# Nanobody edits against a Mesorhizobium DUF982 domain-containing protein

Target, a DUF982 domain-containing protein from Mesorhizobium: MTDRKSFDSPVKLQVGGDKTLRTVKSVEGACEVLIDWPHARRGPFYQSAREVVEAAIAGTATPQQAREAFAALAAHAGVIVDE

Starting nanobody, numbered sequentially rather than by an antibody scheme: QVQLVESGGGSVQAGGSLRLSCAASGNSFSIINAGWFRQAPGKEREGVAALVAANGASYYADSVKGRFTVSLDNAKNTVYLQMNSLKPEDTALYYCAAYIKTRYSDSGEPEYKFYWGQGTQVTVSA

The predicted pose of the binder on its target:
Amino acid sequence: MTDRKSFDSPVKLQVGGDKTLRTVKSVEGACEVLIDWPHARRGPFYQSAREVVEAAIAGTATPQQAREAFAALAAHAGVIVDE
Amino acid sequence: QVQLVESGGGSVQAGGSLRLSCAASGNSFSIINAGWFRQAPGKEREGVAALVAANGASYYADSVKGRFTVSLDNAKNTVYLQMNSLKPEDTALYYCAAYIKTRYSDSGEPEYKFYWGQGTQVTVSA
């Protein structure tokens, strides 16, 4: 990987019981969210997001591909913010 | 706006097969990720299968691996779920879902939205 794995645009999430806004700007940021993803909610969309994010860390997928897979997971989970 | 419409549900005996279809319709869009979820009475909705449109990679819940196959026909904007070796435990309302990109934006930037279908019932008798 190079020093930069930034998304073209951030993925904004509302997490926790107080719906705190989290702004994810990079492949590494997405990876941090996935590490803490609830175990009981690690279904097929989580599996796809994890694999594409890992591929982007390894340089075999682009940061934008990782953004799309991660955002799809967040959107289906109902935590994504439209901004 | 994009609309997802499922079809192909029904009743079948254990060991049987069904193929679900989910047709996406609307103006100028592309499917980014698509998948199937299911919900049995009294249970939480669970993910069944997911597909990444860019490379065709597919992912499955452990309970359906080897029996179910998700696929996408980009020309028809239709997502399929082939369900083989069905068990009574597979009885549920099945939902199609998709993360979809459009080109409609004031700035010309793509916009993304997650869509759910209304569901199709699958009933598997012992």
């Amino acid at each position: 990987m190079t020093d930069r794995k930034s998304f073209d645009s951030p993925v904004k999430l509302q997490v926790g019981g107080d719906k705190t806004l989290r702004t994810v700007k990079s492949v590494e940021g997405a990876c941090e969210v996935l590490i803490d993803w609830p175990h009981a909610r690690r279904g097929p969309f989580y599996q796809s997001a994890r694999e594409v994010v890992e591929a982007a860390i390894a340089g075999t997928a682009t940061p934008q591909q990782a953004r799309e897979a991660f955002a799809a997971l967040a959107a289906h989970a109902g935590v994504i913010v439209d901004e | 706006q994009v609309q997802l419409v499922e079809s192909g549900g029904g009743s079948v005996q254990a060991g049987g097969s069904l193929r679900l279809s989910c047709a996406a319709s609307g103006n100028s869009f592309s499917i980014i990720n698509a998948g199937w979820f299911r919900q049995a009475p009294g249970k939480e909705r669970e993910g069944v299968a997911a597909l990444v449109a860019a490379n065709g990679a597919s992912y499955y819940a452990d309970s359906v691996k080897g029996r179910f196959t998700v696929s996408l026909d980009n020309a028809k904007n239709t997502v399929y779920l082939q369900m083989n070796s069905l068990k009574p435990e597979d009885t549920a309302l099945y939902y199609c879902a998709a993360y979809i990109k459009t080109r409609y934006s004031d700035s010309g930037e793509p916009e993304y939205k997650f869509y759910w279908g209304q569901g199709t019932q699958v009933t598997v008798s012992a």

All structures and binding outcomes here were computed, and none was measured.

## CDR3 and the target helix around E68

The first design changed Y to T at position 112 and was predicted to diminish binding sharply. The CDR3 tyrosine had packed against target E68 and hydrogen-bonded to it, whereas threonine only grazed it. The shorter side chain probably could not deliver its hydroxyl to the carboxylate.

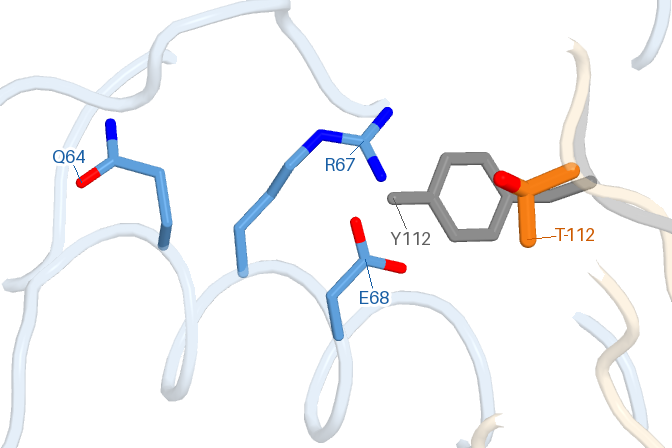
Y to T at position 112 near target Q64, R67 and E68, with the old side chain gray, the new one orange and target residues blue. These views use one predicted model apiece and draw its polar contacts as dashes; some don't hold up in repeat predictions, and the text doesn't count them.

Combining Y to G at position 99 with Y to L at position 112 also greatly diminished predicted binding. Binder Y99 had lain against target A71, A72 and A75. Both CDR3 rings were now gone, and the nanobody could not be placed reliably. The edits' separate effects were unresolved.

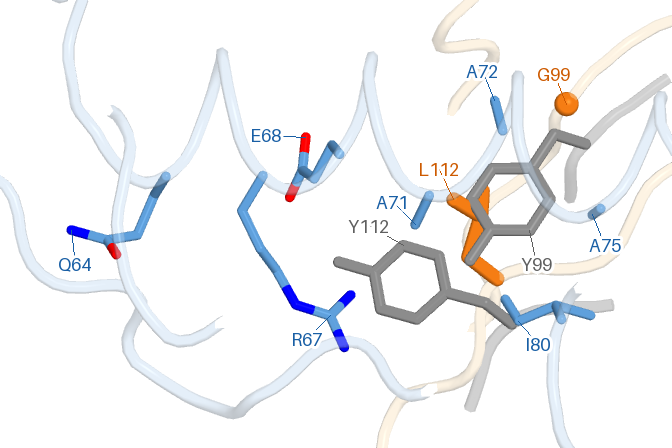
Y to G at position 99 and Y to L at position 112, with target E68, A71, A72 and A75.

## CDR1 and CDR2 near target S48 and E68

Together, I to K at position 32 and V to N at position 52 were predicted to boost binding. In CDR1, lysine kept the packing on target E68 and brought a complementary charge. In CDR2, asparagine brushed target S48 as valine had, and also target V52 and A69. Elsewhere, binder A54 gained packing on target Q65, while binder N33 and Y99 hydrogen-bonded to the target's E68 backbone and R67, respectively. Neither edit could be credited alone, and both entered the working design.

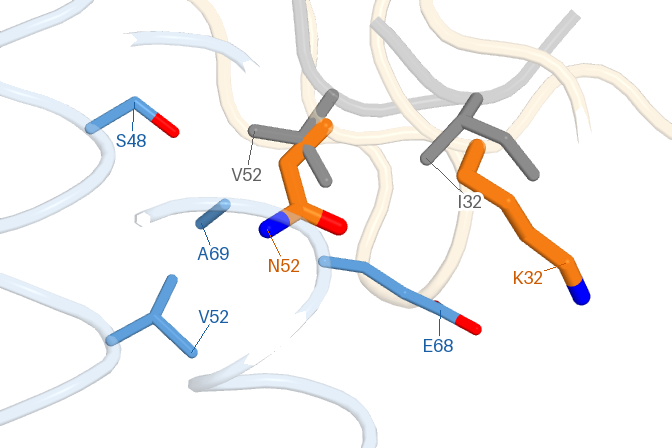
I to K at position 32 and V to N at position 52, with target S48, V52, E68 and A69.

A further boost was predicted for N to T at position 33. Threonine gave up the hydrogen bond to the target's E68 backbone but packed on target F45 as well as A72. Binder K32 formed a salt bridge with target E68, although framework W116 left target H76. A compact side chain with a methyl group may have suited this nonpolar spot better than an amide. The edit was carried forward.

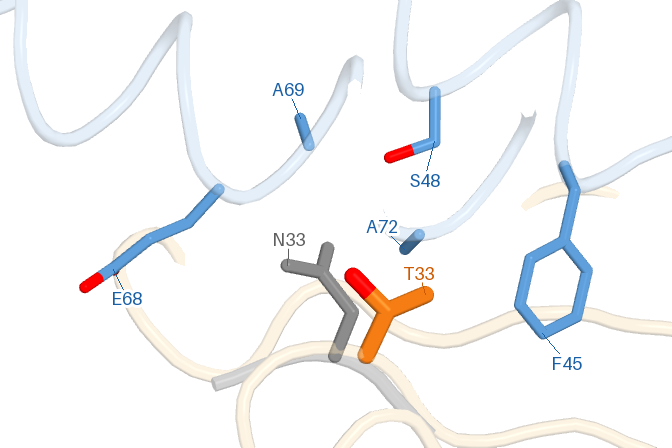
N to T at position 33, with target F45, E68 and A72.

## Along the CDR3 loop

Changing Y to S at position 112 was predicted to diminish binding severely. In the working design, the tyrosine hydrogen-bonded to target Q64 and E68 and packed on the latter. Serine made no lasting contact. As with threonine, a hydroxyl without the ring's reach appeared insufficient.

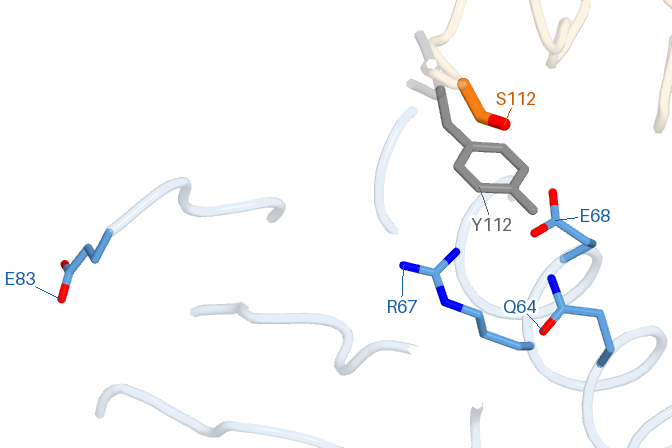
Y to S at position 112, with target Q64, R67 and E68.

With F to Y at position 114, predicted binding diminished. Phenylalanine had packed on target F45, A75 and H76. Tyrosine added a hydrogen bond to target H76 but lost F45, and a salt bridge between binder E44 and target R41 disappeared. The polar gain apparently did not repay the lost aromatic packing.

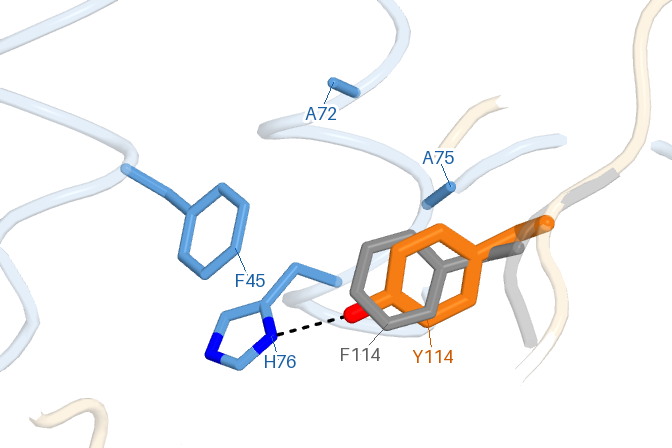
F to Y at position 114, with target F45, A75 and H76.

The edit T to R at position 102 was predicted to boost binding. Neither side chain touched the target consistently, and the salt bridge from binder E44 to target R41 was lost here too, so the contacts did not explain the result. R102 joined the working design.

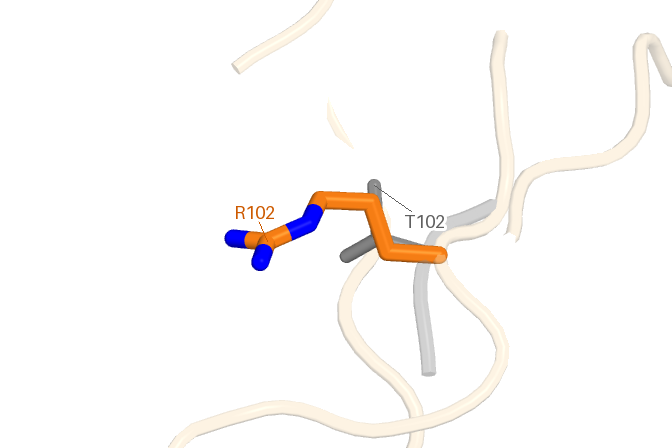
T to R at position 102, with no target residue close enough to be drawn.

## The CDRs across both target helices

Pairing K to I at position 32 with Y to L at position 99 greatly diminished predicted binding. The nanobody shifted, and isoleucine merely grazed target S48, where lysine had formed a salt bridge with target E68. Leucine packed on target A69 and A72, whereas tyrosine had covered A71, A72 and A75 and hydrogen-bonded to target E83. Binder N52 and A54 also lost their contacts with target S48 and Q65. Either edit could have driven the decline.

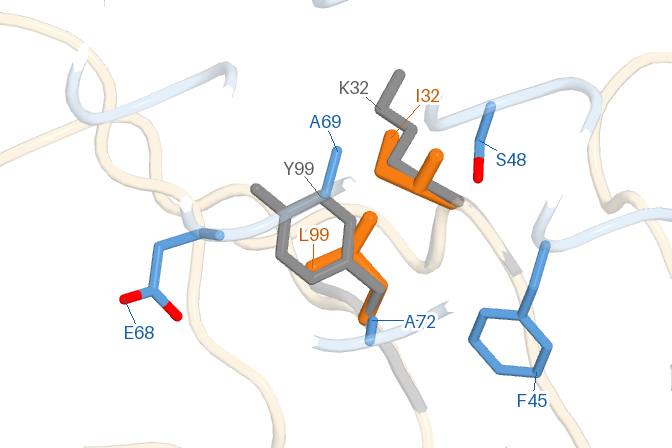
K to I at position 32 and Y to L at position 99, with target E68, A69 and A72 and the old binder laid onto the new pose.

A large drop in binding was predicted for N to E at position 52. The asparagine had hydrogen-bonded to target S48, but glutamate lay against target P44 and Q47 in a different binding orientation. Its greater length, or its negative charge on a face carrying target E51 and E68, may have disfavored the earlier arrangement.

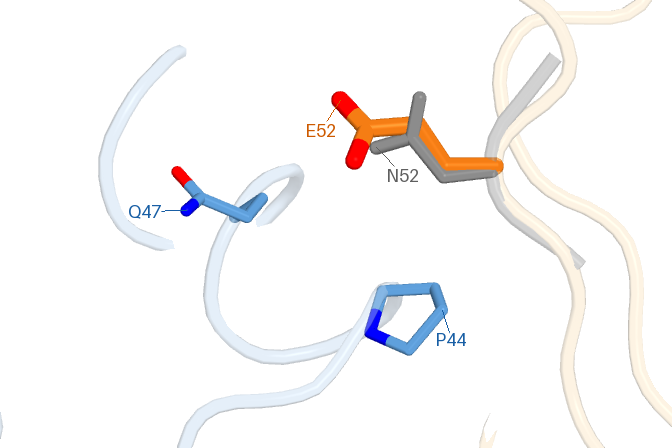
N to E at position 52, with target P44 and Q47 and the old binder laid onto the new pose.

Changing A to N at position 50 was likewise predicted to diminish binding greatly. This CDR2 alanine had sat against target P44 and F45, and asparagine left the model without a dependable placement. A larger, polar group probably fitted poorly against those nonpolar rings.

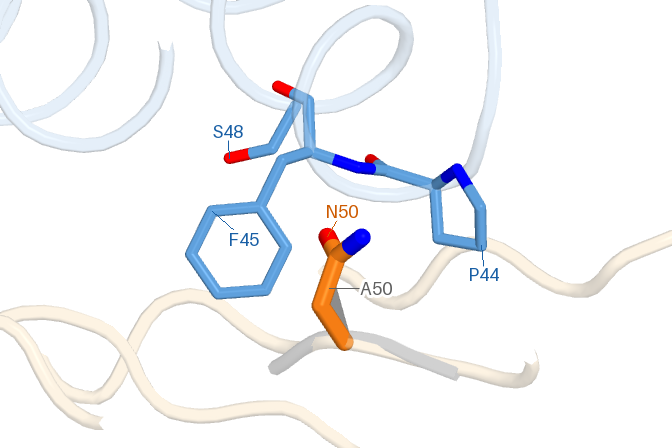
A to N at position 50, with target P44, F45 and S48 and the variant laid onto the earlier design's pose.

Predicted binding fell steeply with N to D at position 55. The CDR2 asparagine had only skimmed target V52, and aspartate kept no stable contact. However, binder N52 and Y59 lost their hydrogen bonds to target S48 and E51, and binder A54 left target Q65. Because the side chains are similar in size, repulsion from the acidic target face was a plausible cause.

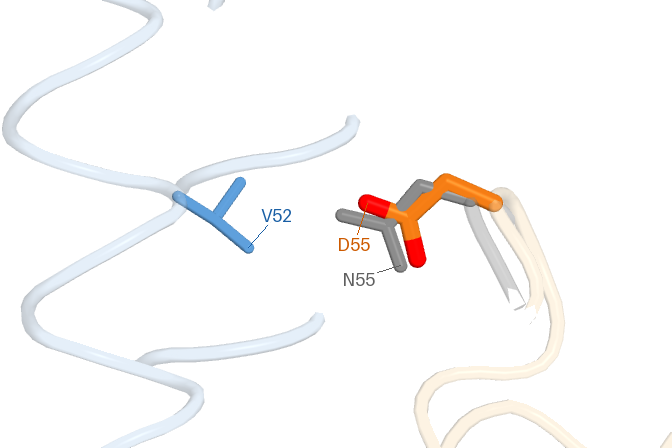
N to D at position 55, with target V52.

The edit T to Y at position 33 was predicted to diminish binding heavily. Threonine had fitted against target F45 and A72, whereas tyrosine yielded no reliable docking arrangement. Since asparagine had also been accommodated here, the ring was probably too bulky.

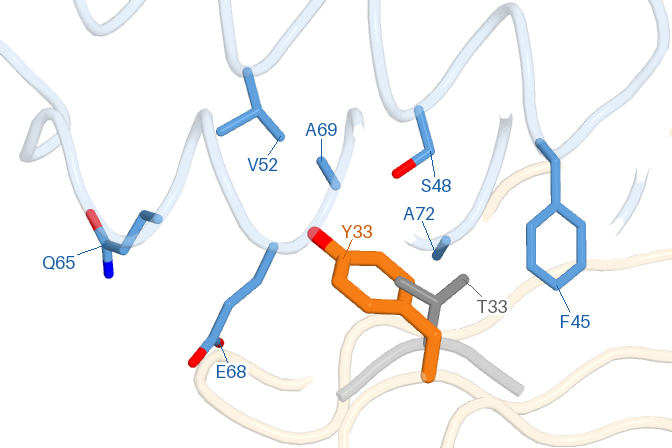
T to Y at position 33, with target F45, S48, E68 and A72.

## Aromatic contacts and nearby CDR1 positions

Introducing A to S at position 34 with Y to F at position 99 sharply diminished predicted binding. Serine, like alanine, scarcely met target F45. Phenylalanine lacked the hydroxyl that had bonded to target E83 and moved from target A71, A72 and A75 to E68 and A69. Binder A54 also left target Q65. The hydroxyl may have helped position the ring, but this design did not isolate its role.

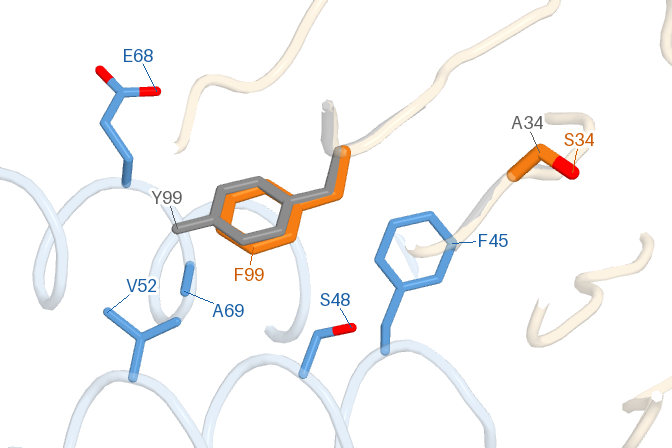
A to S at position 34 and Y to F at position 99, with target F45, E68 and A69 and the old binder laid onto the new pose.

On its own, Y to V at position 99 was predicted to diminish binding greatly. Valine retained only target A72 from the tyrosine's contacts. Binder K101, P110 and Y112 engaged target D8, but the K32 salt bridge to target E68, the T33 packing on target F45 and the N52 hydrogen bond to target S48 were lost. Tyrosine's broad ring and polar tip therefore seemed to support contacts well beyond its own.

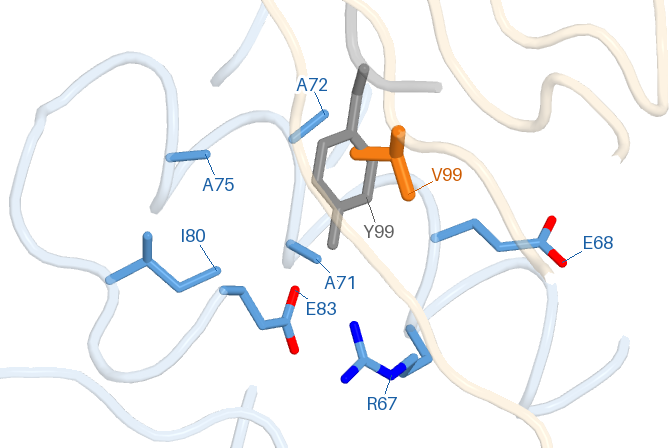
Y to V at position 99, with target A71, A72, A75 and E83.

Predicted binding was also much diminished by F to L at position 114. Leucine kept target A75 and H76 but lost F45, and binder N52 lost its hydrogen bond to target S48. Both replacements at this position had given up target F45, suggesting that phenylalanine's fit against that ring mattered more than hydrophobicity alone.

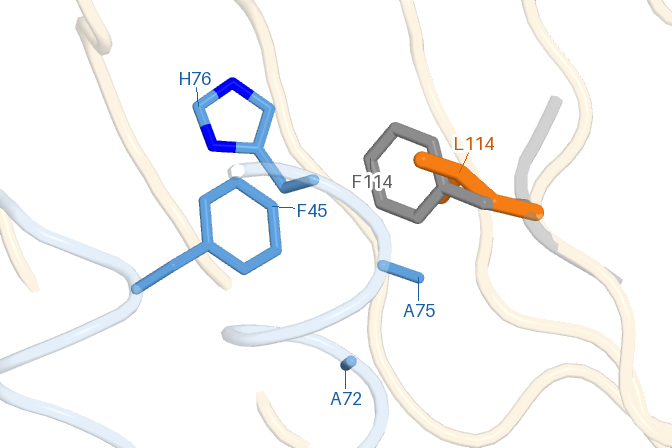
F to L at position 114, with target F45, A75 and H76.

Making G to T at position 35 together with Y to D at position 59 was predicted to diminish binding drastically. The CDR2 tyrosine had spanned target P44, Q47, S48 and E51, hydrogen-bonding to E51. The nanobody now docked differently, with aspartate against target P44, F45 and H76. Threonine bonded to target S48, whereas the CDR1 glycine had lightly touched target F45. Added bulk, the missing ring or the new charge could each have contributed.

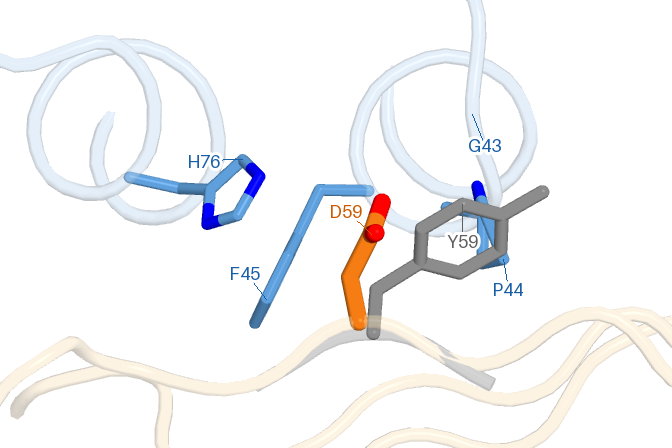
Y to D at position 59, with target P44, F45 and H76 and the old binder laid onto the new pose.

## What the predictions favored on this target

The best design carried I to K at position 32, N to T at position 33, V to N at position 52 and T to R at position 102. It was predicted to bind far better than the starting nanobody, with a confidently modelled interface.

Its sequence was: QVQLVESGGGSVQAGGSLRLSCAASGNSFSIKTAGWFRQAPGKEREGVAALNAANGASYYADSVKGRFTVSLDNAKNTVYLQMNSLKPEDTALYYCAAYIKRRYSDSGEPEYKFYWGQGTQVTVSA

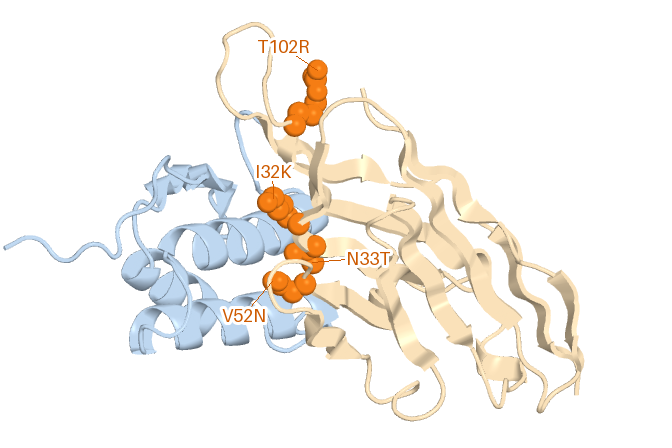
The whole final complex, with the target pale blue, the binder pale orange and the side chains that differ from the start as orange spheres.

The predictions favored close nonpolar packing around target P44, F45 and the alanines of the neighboring helix. Binder positions 33 and 50 suited compact threonine and alanine, while position 114 preferred phenylalanine across target F45, A75 and H76. Framework F37 and the Y60 backbone also contacted the target but were never edited.

Tyrosines combined packing with hydrogen bonds: binder Y99 reached target E83, Y112 reached target Q64 and E68, and Y59 reached target E51, although Y59 was never changed alone. Binder K32 complemented target E68, and neutral N52 bonded to target S48. R102 was favored without an evident contact.

The predictions argued against shortening the CDR3 tyrosines, placing a bulky ring at position 33 or an amide at position 50, and introducing acidic side chains at positions 52 and 55. They also disfavored trading packing on target F45 for an extra hydrogen bond.